# Substitutions in a minibinder against an Arc-like DNA binding protein

The target was a bacterial Arc-like DNA binding domain-containing protein.

Target sequence: MVNRRISDTARKTLSLRLTPEVYEGIARWAADDLRSINAQIEMLLRDSLQEAGRLPAKKDRARSDTSAA

Starting binder: SEEAALEAEILANLRWFTIEVPPELLQSEAQIERDVRSVSRKILRIRLREMPGHRRRIRLGYRHFHREMMRGLRQLLAQ

This is the structural model for those sequences.
């Protein structure tokens, strides 16, 4: 288990002001995936990074969806 | 024009919230723009399919989302 020392001071946040159409769309997605709106936006960004090959693939969930589904 | 009036209407009803930004996103402006565009396109595609009679309003909201993301991420990158 590695300490968080390289990213313990690099926690950055972004405040967004969204139109109702975008906000409601993301909120619906978040509810469908059982996430907060904040987590849904983060997941969308991470998915984009992974599709571009700039984020390591998550090997701990590569195939298993039996009980974790 | 009608587009300017519609844009003013939707901008008057903004909702805000805060997210944590993955550090991998803050590498360069070009990479940020590419990633934000990808997310914005996914949102746009879903909303256009759900509400086809509101195309102009949805497109303006997508444009605003892209601008907001770029504004905020550029500021974080400059830090």
């Amino acid at each position: 288990m590695v300490n968080r020392r390289i990213s313990d001071t690099a926690r950055k946040t972004l405040s967004l002001r969204l139109t109702p159409e975008v906000y409601e769309g993301i909120a619906r997605w978040a509810a469908d995936d059982l996430r907060s709106i904040n987590a849904q936006i983060e997941m969308l960004l991470r998915d984009s990074l992974q599709e571009a090959g700039r984020l390591p693939a998550k090997k701990d969930r590569a195939r298993s969806d039996t009980s974790a589904a | 024009s009608e587009e300017a009036a519609l844009e003013a209407e939707i901008l008057a009803n903004l909702r805000w919230f805060t997210i944590e930004v993955p550090p991998e996103l803050l590498q360069s402006e070009a990479q940020i723009e590419r990633d934000v565009r990808s997310v914005s396109r996914k949102i746009l595609r879903i909303r256009l399919r759900e509400m086809p009679g509101h195309r102009r309003r949805i497109r303006l909201g997508y444009r605003h989302f892209h601008r907001e993301m770029m504004r905020g991420l550029r500021q974080l990158l400059a830090q």

Nothing was measured in a lab; every structure and every change in binding is a computed prediction.

1. The starting binder served as the template, the design to which each variant was compared. L73I altered a leucine in its third helix that rested against the target's L14. For this variant, binding was expected to be weaker than the template's. No reliable pose emerged, so the cause was uncertain, though isoleucine branches closer to the backbone and may have suited this helical site less well. Leucine stayed.

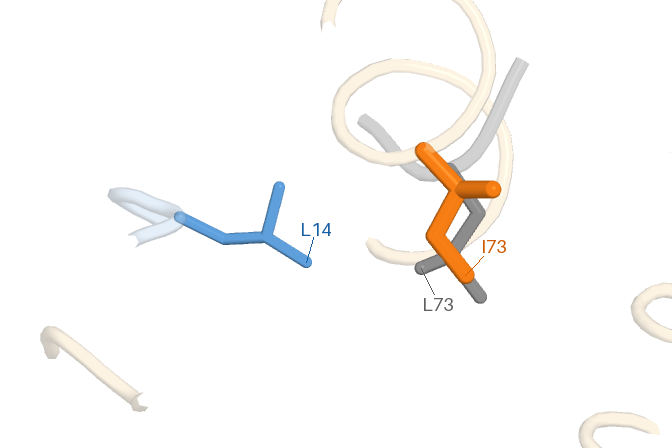
L73I beside the target's L14, with the old side chain in gray, the new one in orange and target residues in blue. Dashes in these pictures mark polar contacts in a single prediction; the text follows the consensus of the predictions, so the two can differ.

2. E20Y replaced a glutamate on the binder's strand that lay against the target's R11. The substitution was predicted to be roughly neutral for affinity. Tyrosine kept that contact, reached the target's T13 and E42, and hydrogen-bonded to E42 through its backbone. Touching more of the target brought no evident benefit, and the template was unchanged.

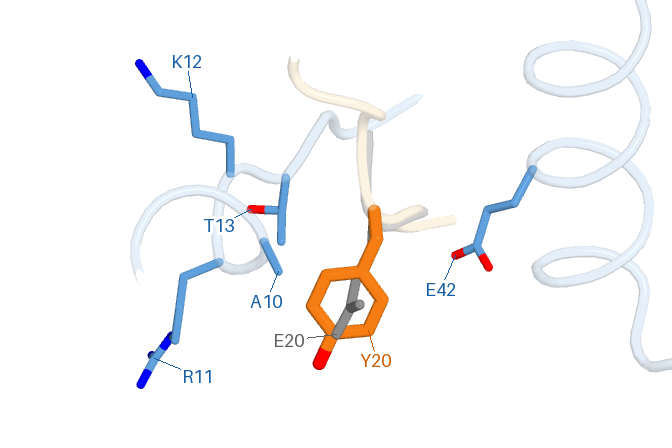
E20Y with the target's A10, R11, K12, T13 and E42.

3. I19F enlarged a strand residue that paired backbones with the target's L14 and packed against its L14, N38 and I41. By the prediction, this binder should have bound about as avidly as the template. Its pose was too uncertain to show where the ring went, and isoleucine was retained.

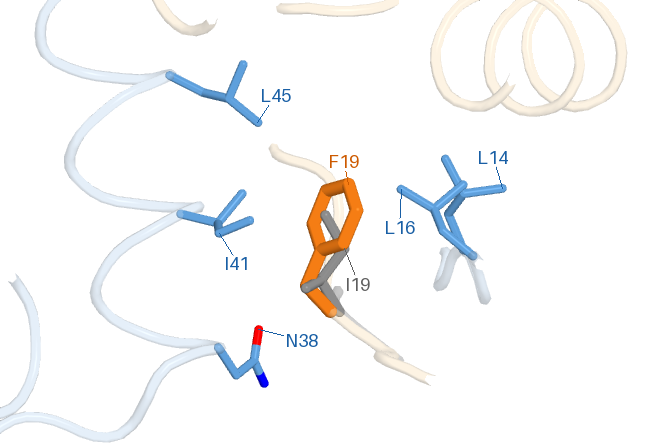
I19F among the target's L14, L16, N38, I41 and L45.

4. This round combined K42N and G72V. In the binder's second helix, K42 formed a salt bridge with the target's E51, while G72, in the third, only grazed the target's L14. The variant was predicted to engage the target less tightly than the template, and it gave no trustworthy pose. Losing the charge pair or crowding the glycine site could each have been responsible. Both substitutions were dropped.

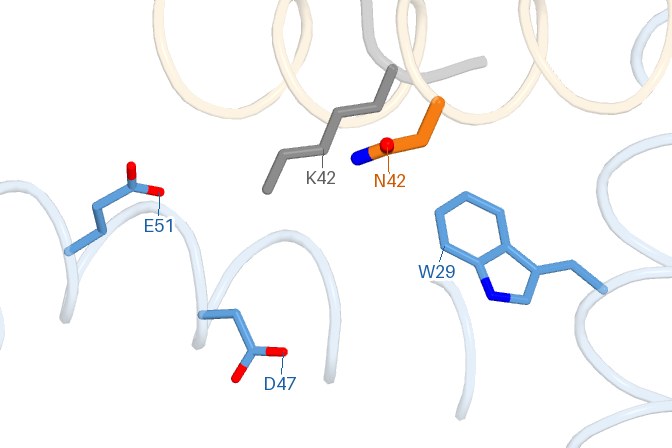
K42N near the target's W29, D47 and E51.

5. R57V shortened a third-helix arginine that leaned on the target's E21. The modelled complex appeared about as stable as the template's. Valine still touched E21, suggesting that the positive charge had contributed little here. The template kept its arginine.

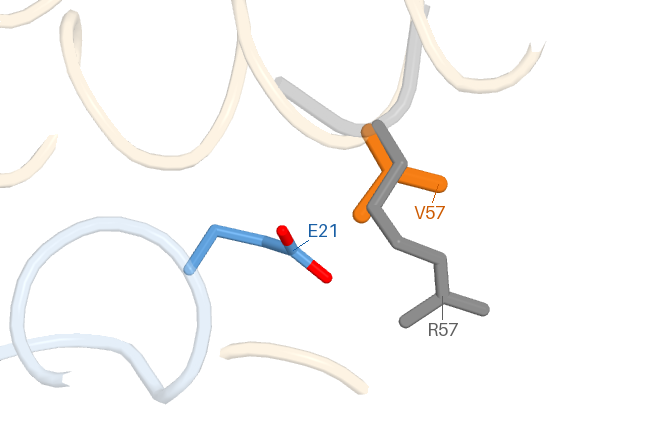
R57V next to the target's E21.

6. W16P and F17V changed neighbors on the binder's strand. W16 lay against the target's R17, while F17 paired backbones with the target's L16 and contacted its L16, L18, Y23, I37 and I41. Together, the substitutions produced a large gain in predicted binding. Proline made only glancing contact. Valine kept the backbone pairing and sat against the target's L18, Y23, I37 and N38. Farther along, the binder's P22 and E24 reached the target's L49, although its T18 lost hydrogen bonds. Valine favors strands and proline restricts the backbone, so the pair may have seated this segment better, but neither was tested alone. This variant became the template.

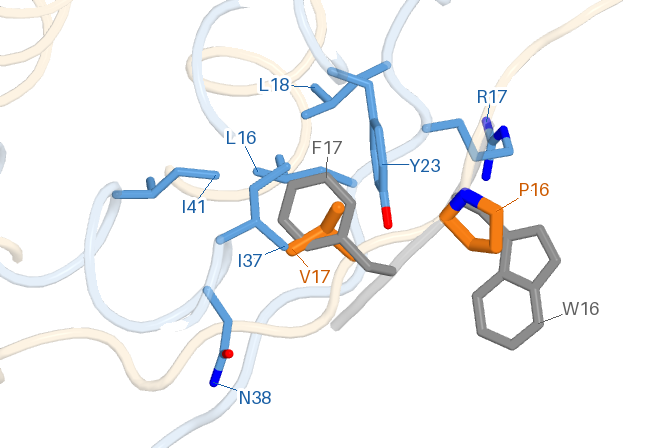
W16P and F17V with the target's L16, R17, L18, Y23, I37, N38 and I41.

7. Y62V replaced a third-helix tyrosine that pressed against the target's V22. Binding was expected to be stronger than the template's. The valine hardly reached V22, and the binder's F65 lost contact with it too, while the binder's T18 regained a hydrogen bond to the target's S15 and its V21 met the target's T13. Removing the bulky ring perhaps let the binder settle more comfortably along the target's strand. Y62V was carried forward.

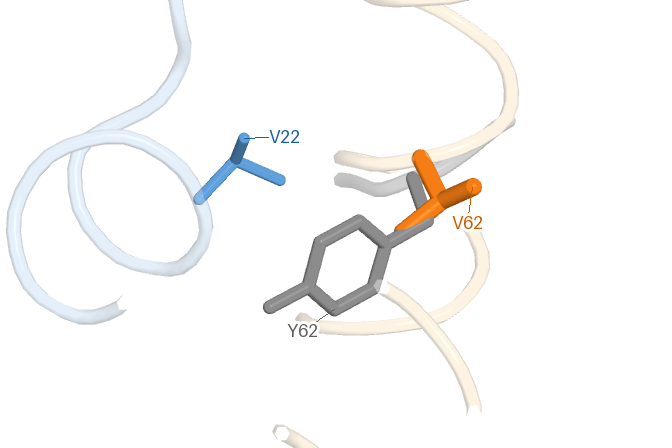
Y62V beside the target's V22.

8. E20V returned to the strand glutamate, which now formed a salt bridge with the target's R11 and a backbone hydrogen bond to its E42. The computed effect on affinity was about neutral. Valine preserved the hydrogen bond and rested against R11, so the salt bridge seemed dispensable, consistent with the earlier tyrosine. Glutamate remained.

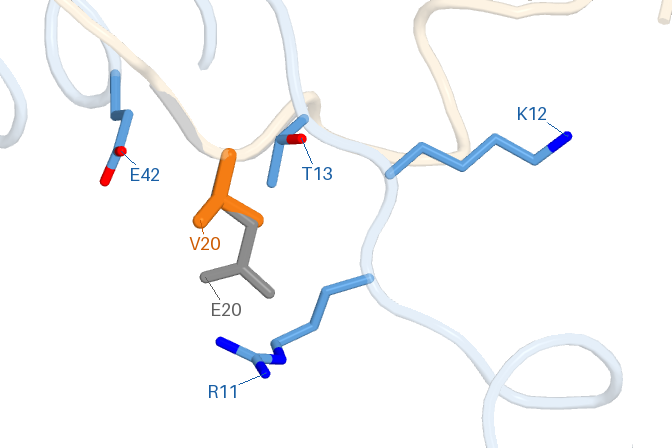
E20V with the target's R11, K12, T13 and E42.

9. P22F altered the loop after the binder's strand, where proline touched the target's L45, R46 and L49. The variant was predicted to bind about as avidly as the template. Phenylalanine held on to R46 and L49 but not L45, so its larger surface apparently found nothing extra to grip. It was not adopted.

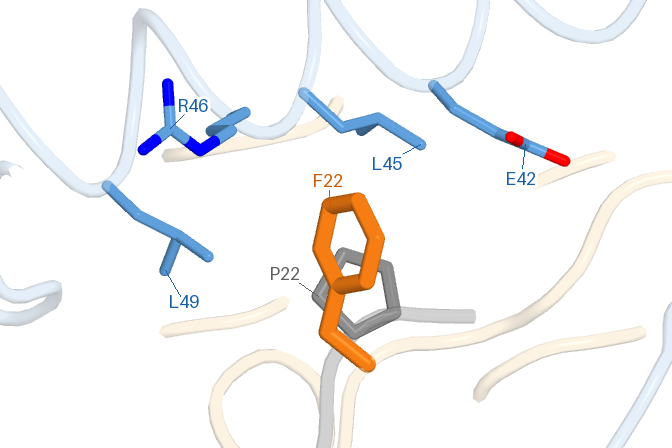
P22F near the target's E42, L45, R46 and L49.

10. I19V trimmed the strand isoleucine, then in contact with the target's L14, N38, I41 and E42. As modelled, this binder engaged the target about as tightly as the template. Valine lost the packing against L14 but kept the backbone pairing, and the binder's M69 now touched L14. Taken with I19F, this suggested some tolerance for hydrophobic side chains of different sizes. Isoleucine stayed.

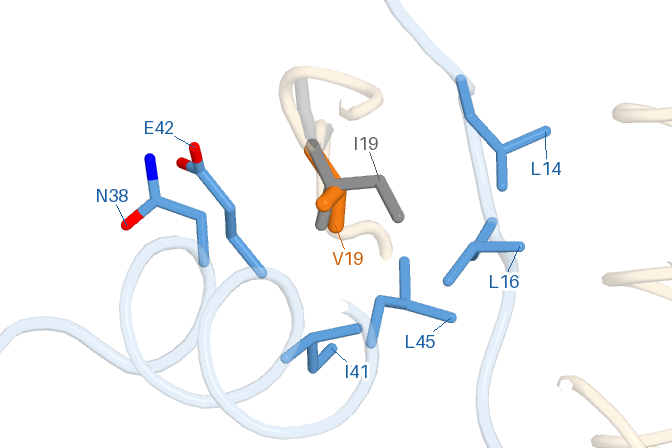
I19V among the target's L14, L16, N38, I41, E42 and L45.

11. E68G removed a third-helix side chain that hydrogen-bonded to the backbone of the target's R17. The predicted complex appeared about as stable as the template's. Glycine gave up that bond and merely brushed the target's L14 and L16. The bond may have been worth little, since water competes for such polar groups. The template was left alone.

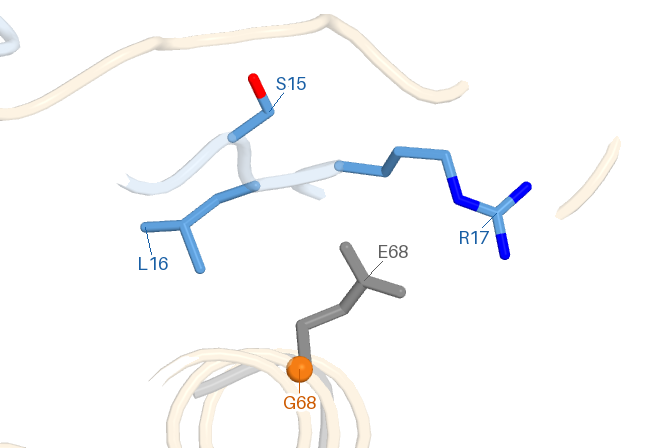
E68G alongside the target's S15, L16 and R17.

12. I46R changed a second-helix isoleucine that lay against the target's W29. Introduced into the template, it produced a gain in predicted binding. Arginine kept the W29 contact and added a salt bridge to the target's D32, although the binder's E50 lost its own bridge to the target's R28. The likely advantage was that arginine can lie along an aromatic ring while its charged tip reaches a nearby acid. I46R joined the template.

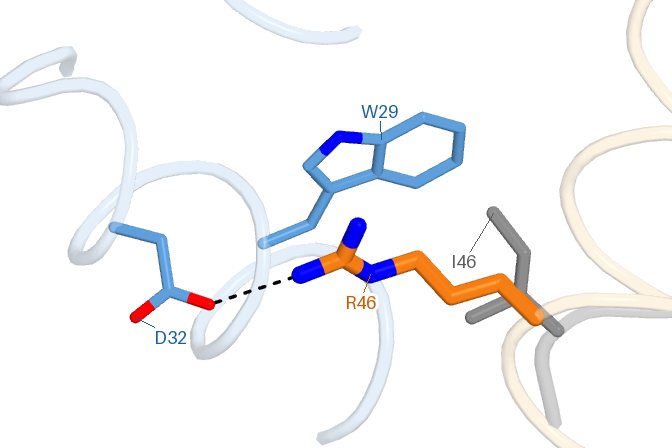
I46R with the target's W29 and D32.

13. E50D and M69W came together. The binder's E50, in the second helix, only skimmed the target's G25 and R28, while M69, in the third, packed against the target's L16 and L45. Binding was expected to be far weaker than the template's. Aspartate made no consistent contact. Tryptophan added the target's L14 and I41, but the binder's T18, V21 and E24 each lost a contact. The large ring may have pushed the strand and loop out of place, though the aspartate could not be cleared of blame. Neither was kept.

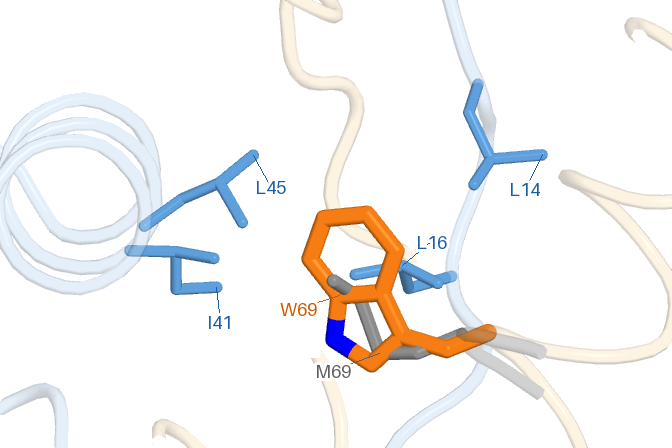
M69W among the target's L14, L16, I41 and L45.

14. This round paired L14H with R46Y. The binder's own L14, in the loop before its strand, lay across the target's R17, L18 and T19, while its R46 touched the target's W29 and bridged to D32. The variant was predicted to engage the target far less tightly than the template. Histidine retained only R17, and tyrosine stayed on W29 but offered D32 a hydrogen bond in place of the salt bridge. Lost hydrophobic packing, lost charge or both could have explained the drop, and the pair was discarded.

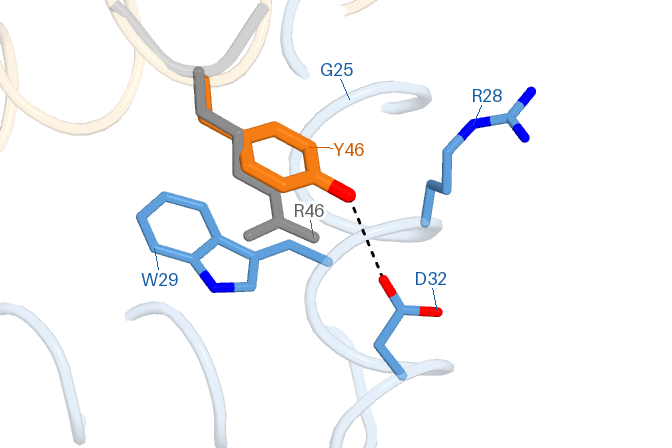
R46Y near the target's G25, R28, W29 and D32.

15. R46H changed only the binder arginine that spanned the target's W29 and D32. The substitution was predicted to reduce affinity. Histidine still met W29 but formed no salt bridge, and the binder's F65 lost its recently restored contact with the target's V22. Shorter and mostly uncharged, histidine probably shared isoleucine's inability to pair with D32. Arginine was retained.

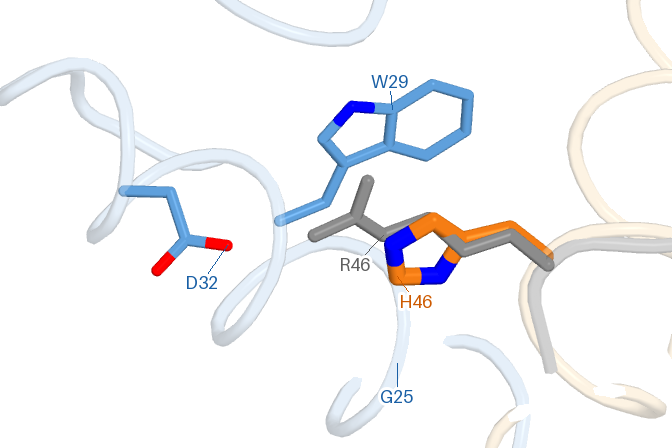
R46H with the target's G25, W29 and D32.

16. R47L replaced a second-helix arginine that formed salt bridges with the target's E21 and E24, hydrogen-bonded to the E21 backbone, touched G25 and sat near the like-charged R28. By the prediction, this binder should have bound about as avidly as the template. Leucine rested on the target's V22 and G25. New hydrophobic contact and relief from repulsion may have offset the lost polar bonds. The template stood.

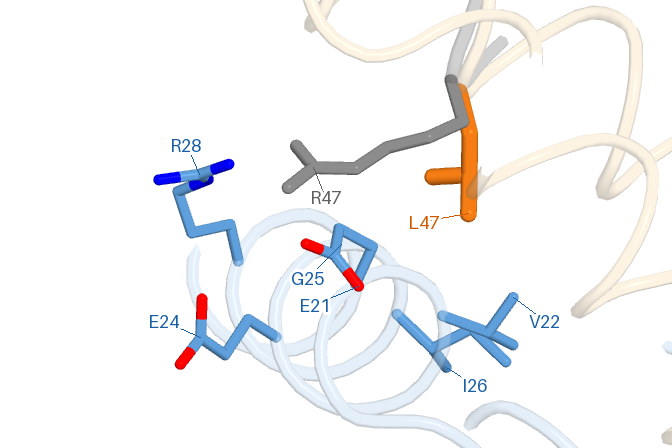
R47L among the target's E21, V22, E24, G25, I26 and R28.

The best design overall was the template from round 12, carrying W16P, F17V, I46R and Y62V. It was predicted to bind far better than the starting binder, and its interface was modelled with confidence.

Final binder: SEEAALEAEILANLRPVTIEVPPELLQSEAQIERDVRSVSRKILRRRLREMPGHRRRIRLGVRHFHREMMRGLRQLLAQ

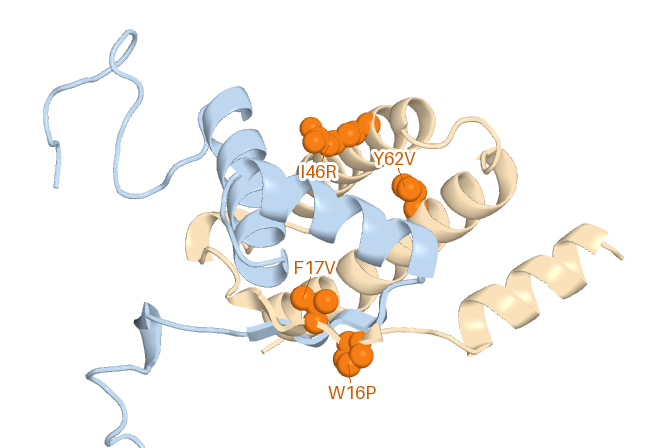
The final complex, with the target in pale blue, the binder in pale orange and the side chains that differ from the start as orange spheres.

For this target, the predictions favored a binder that paired with the target's strand, using the backbones of binder positions 15, 17, 19 and 21 against the target's L18, L16, L14 and K12. Proline at binder position 16 and valine at 17 were jointly preferred to large aromatics, while 19 accepted each hydrophobic residue tried. On the binder's helices, the predictions favored a small valine at 62, leucine over isoleucine at 73, and arginine at 46, long and positive enough to serve both W29 and D32 on the target.

Leucine at binder position 14, lysine at 42 and methionine at 69 also looked worth keeping, though that evidence came only from paired substitutions. The combinations to avoid were K42N with G72V, E50D with M69W, and L14H with R46Y, along with histidine alone at 46. The substitutions tried at binder positions 20, 22, 47, 57 and 68 made little predicted difference, even when they removed a salt bridge or added contacts.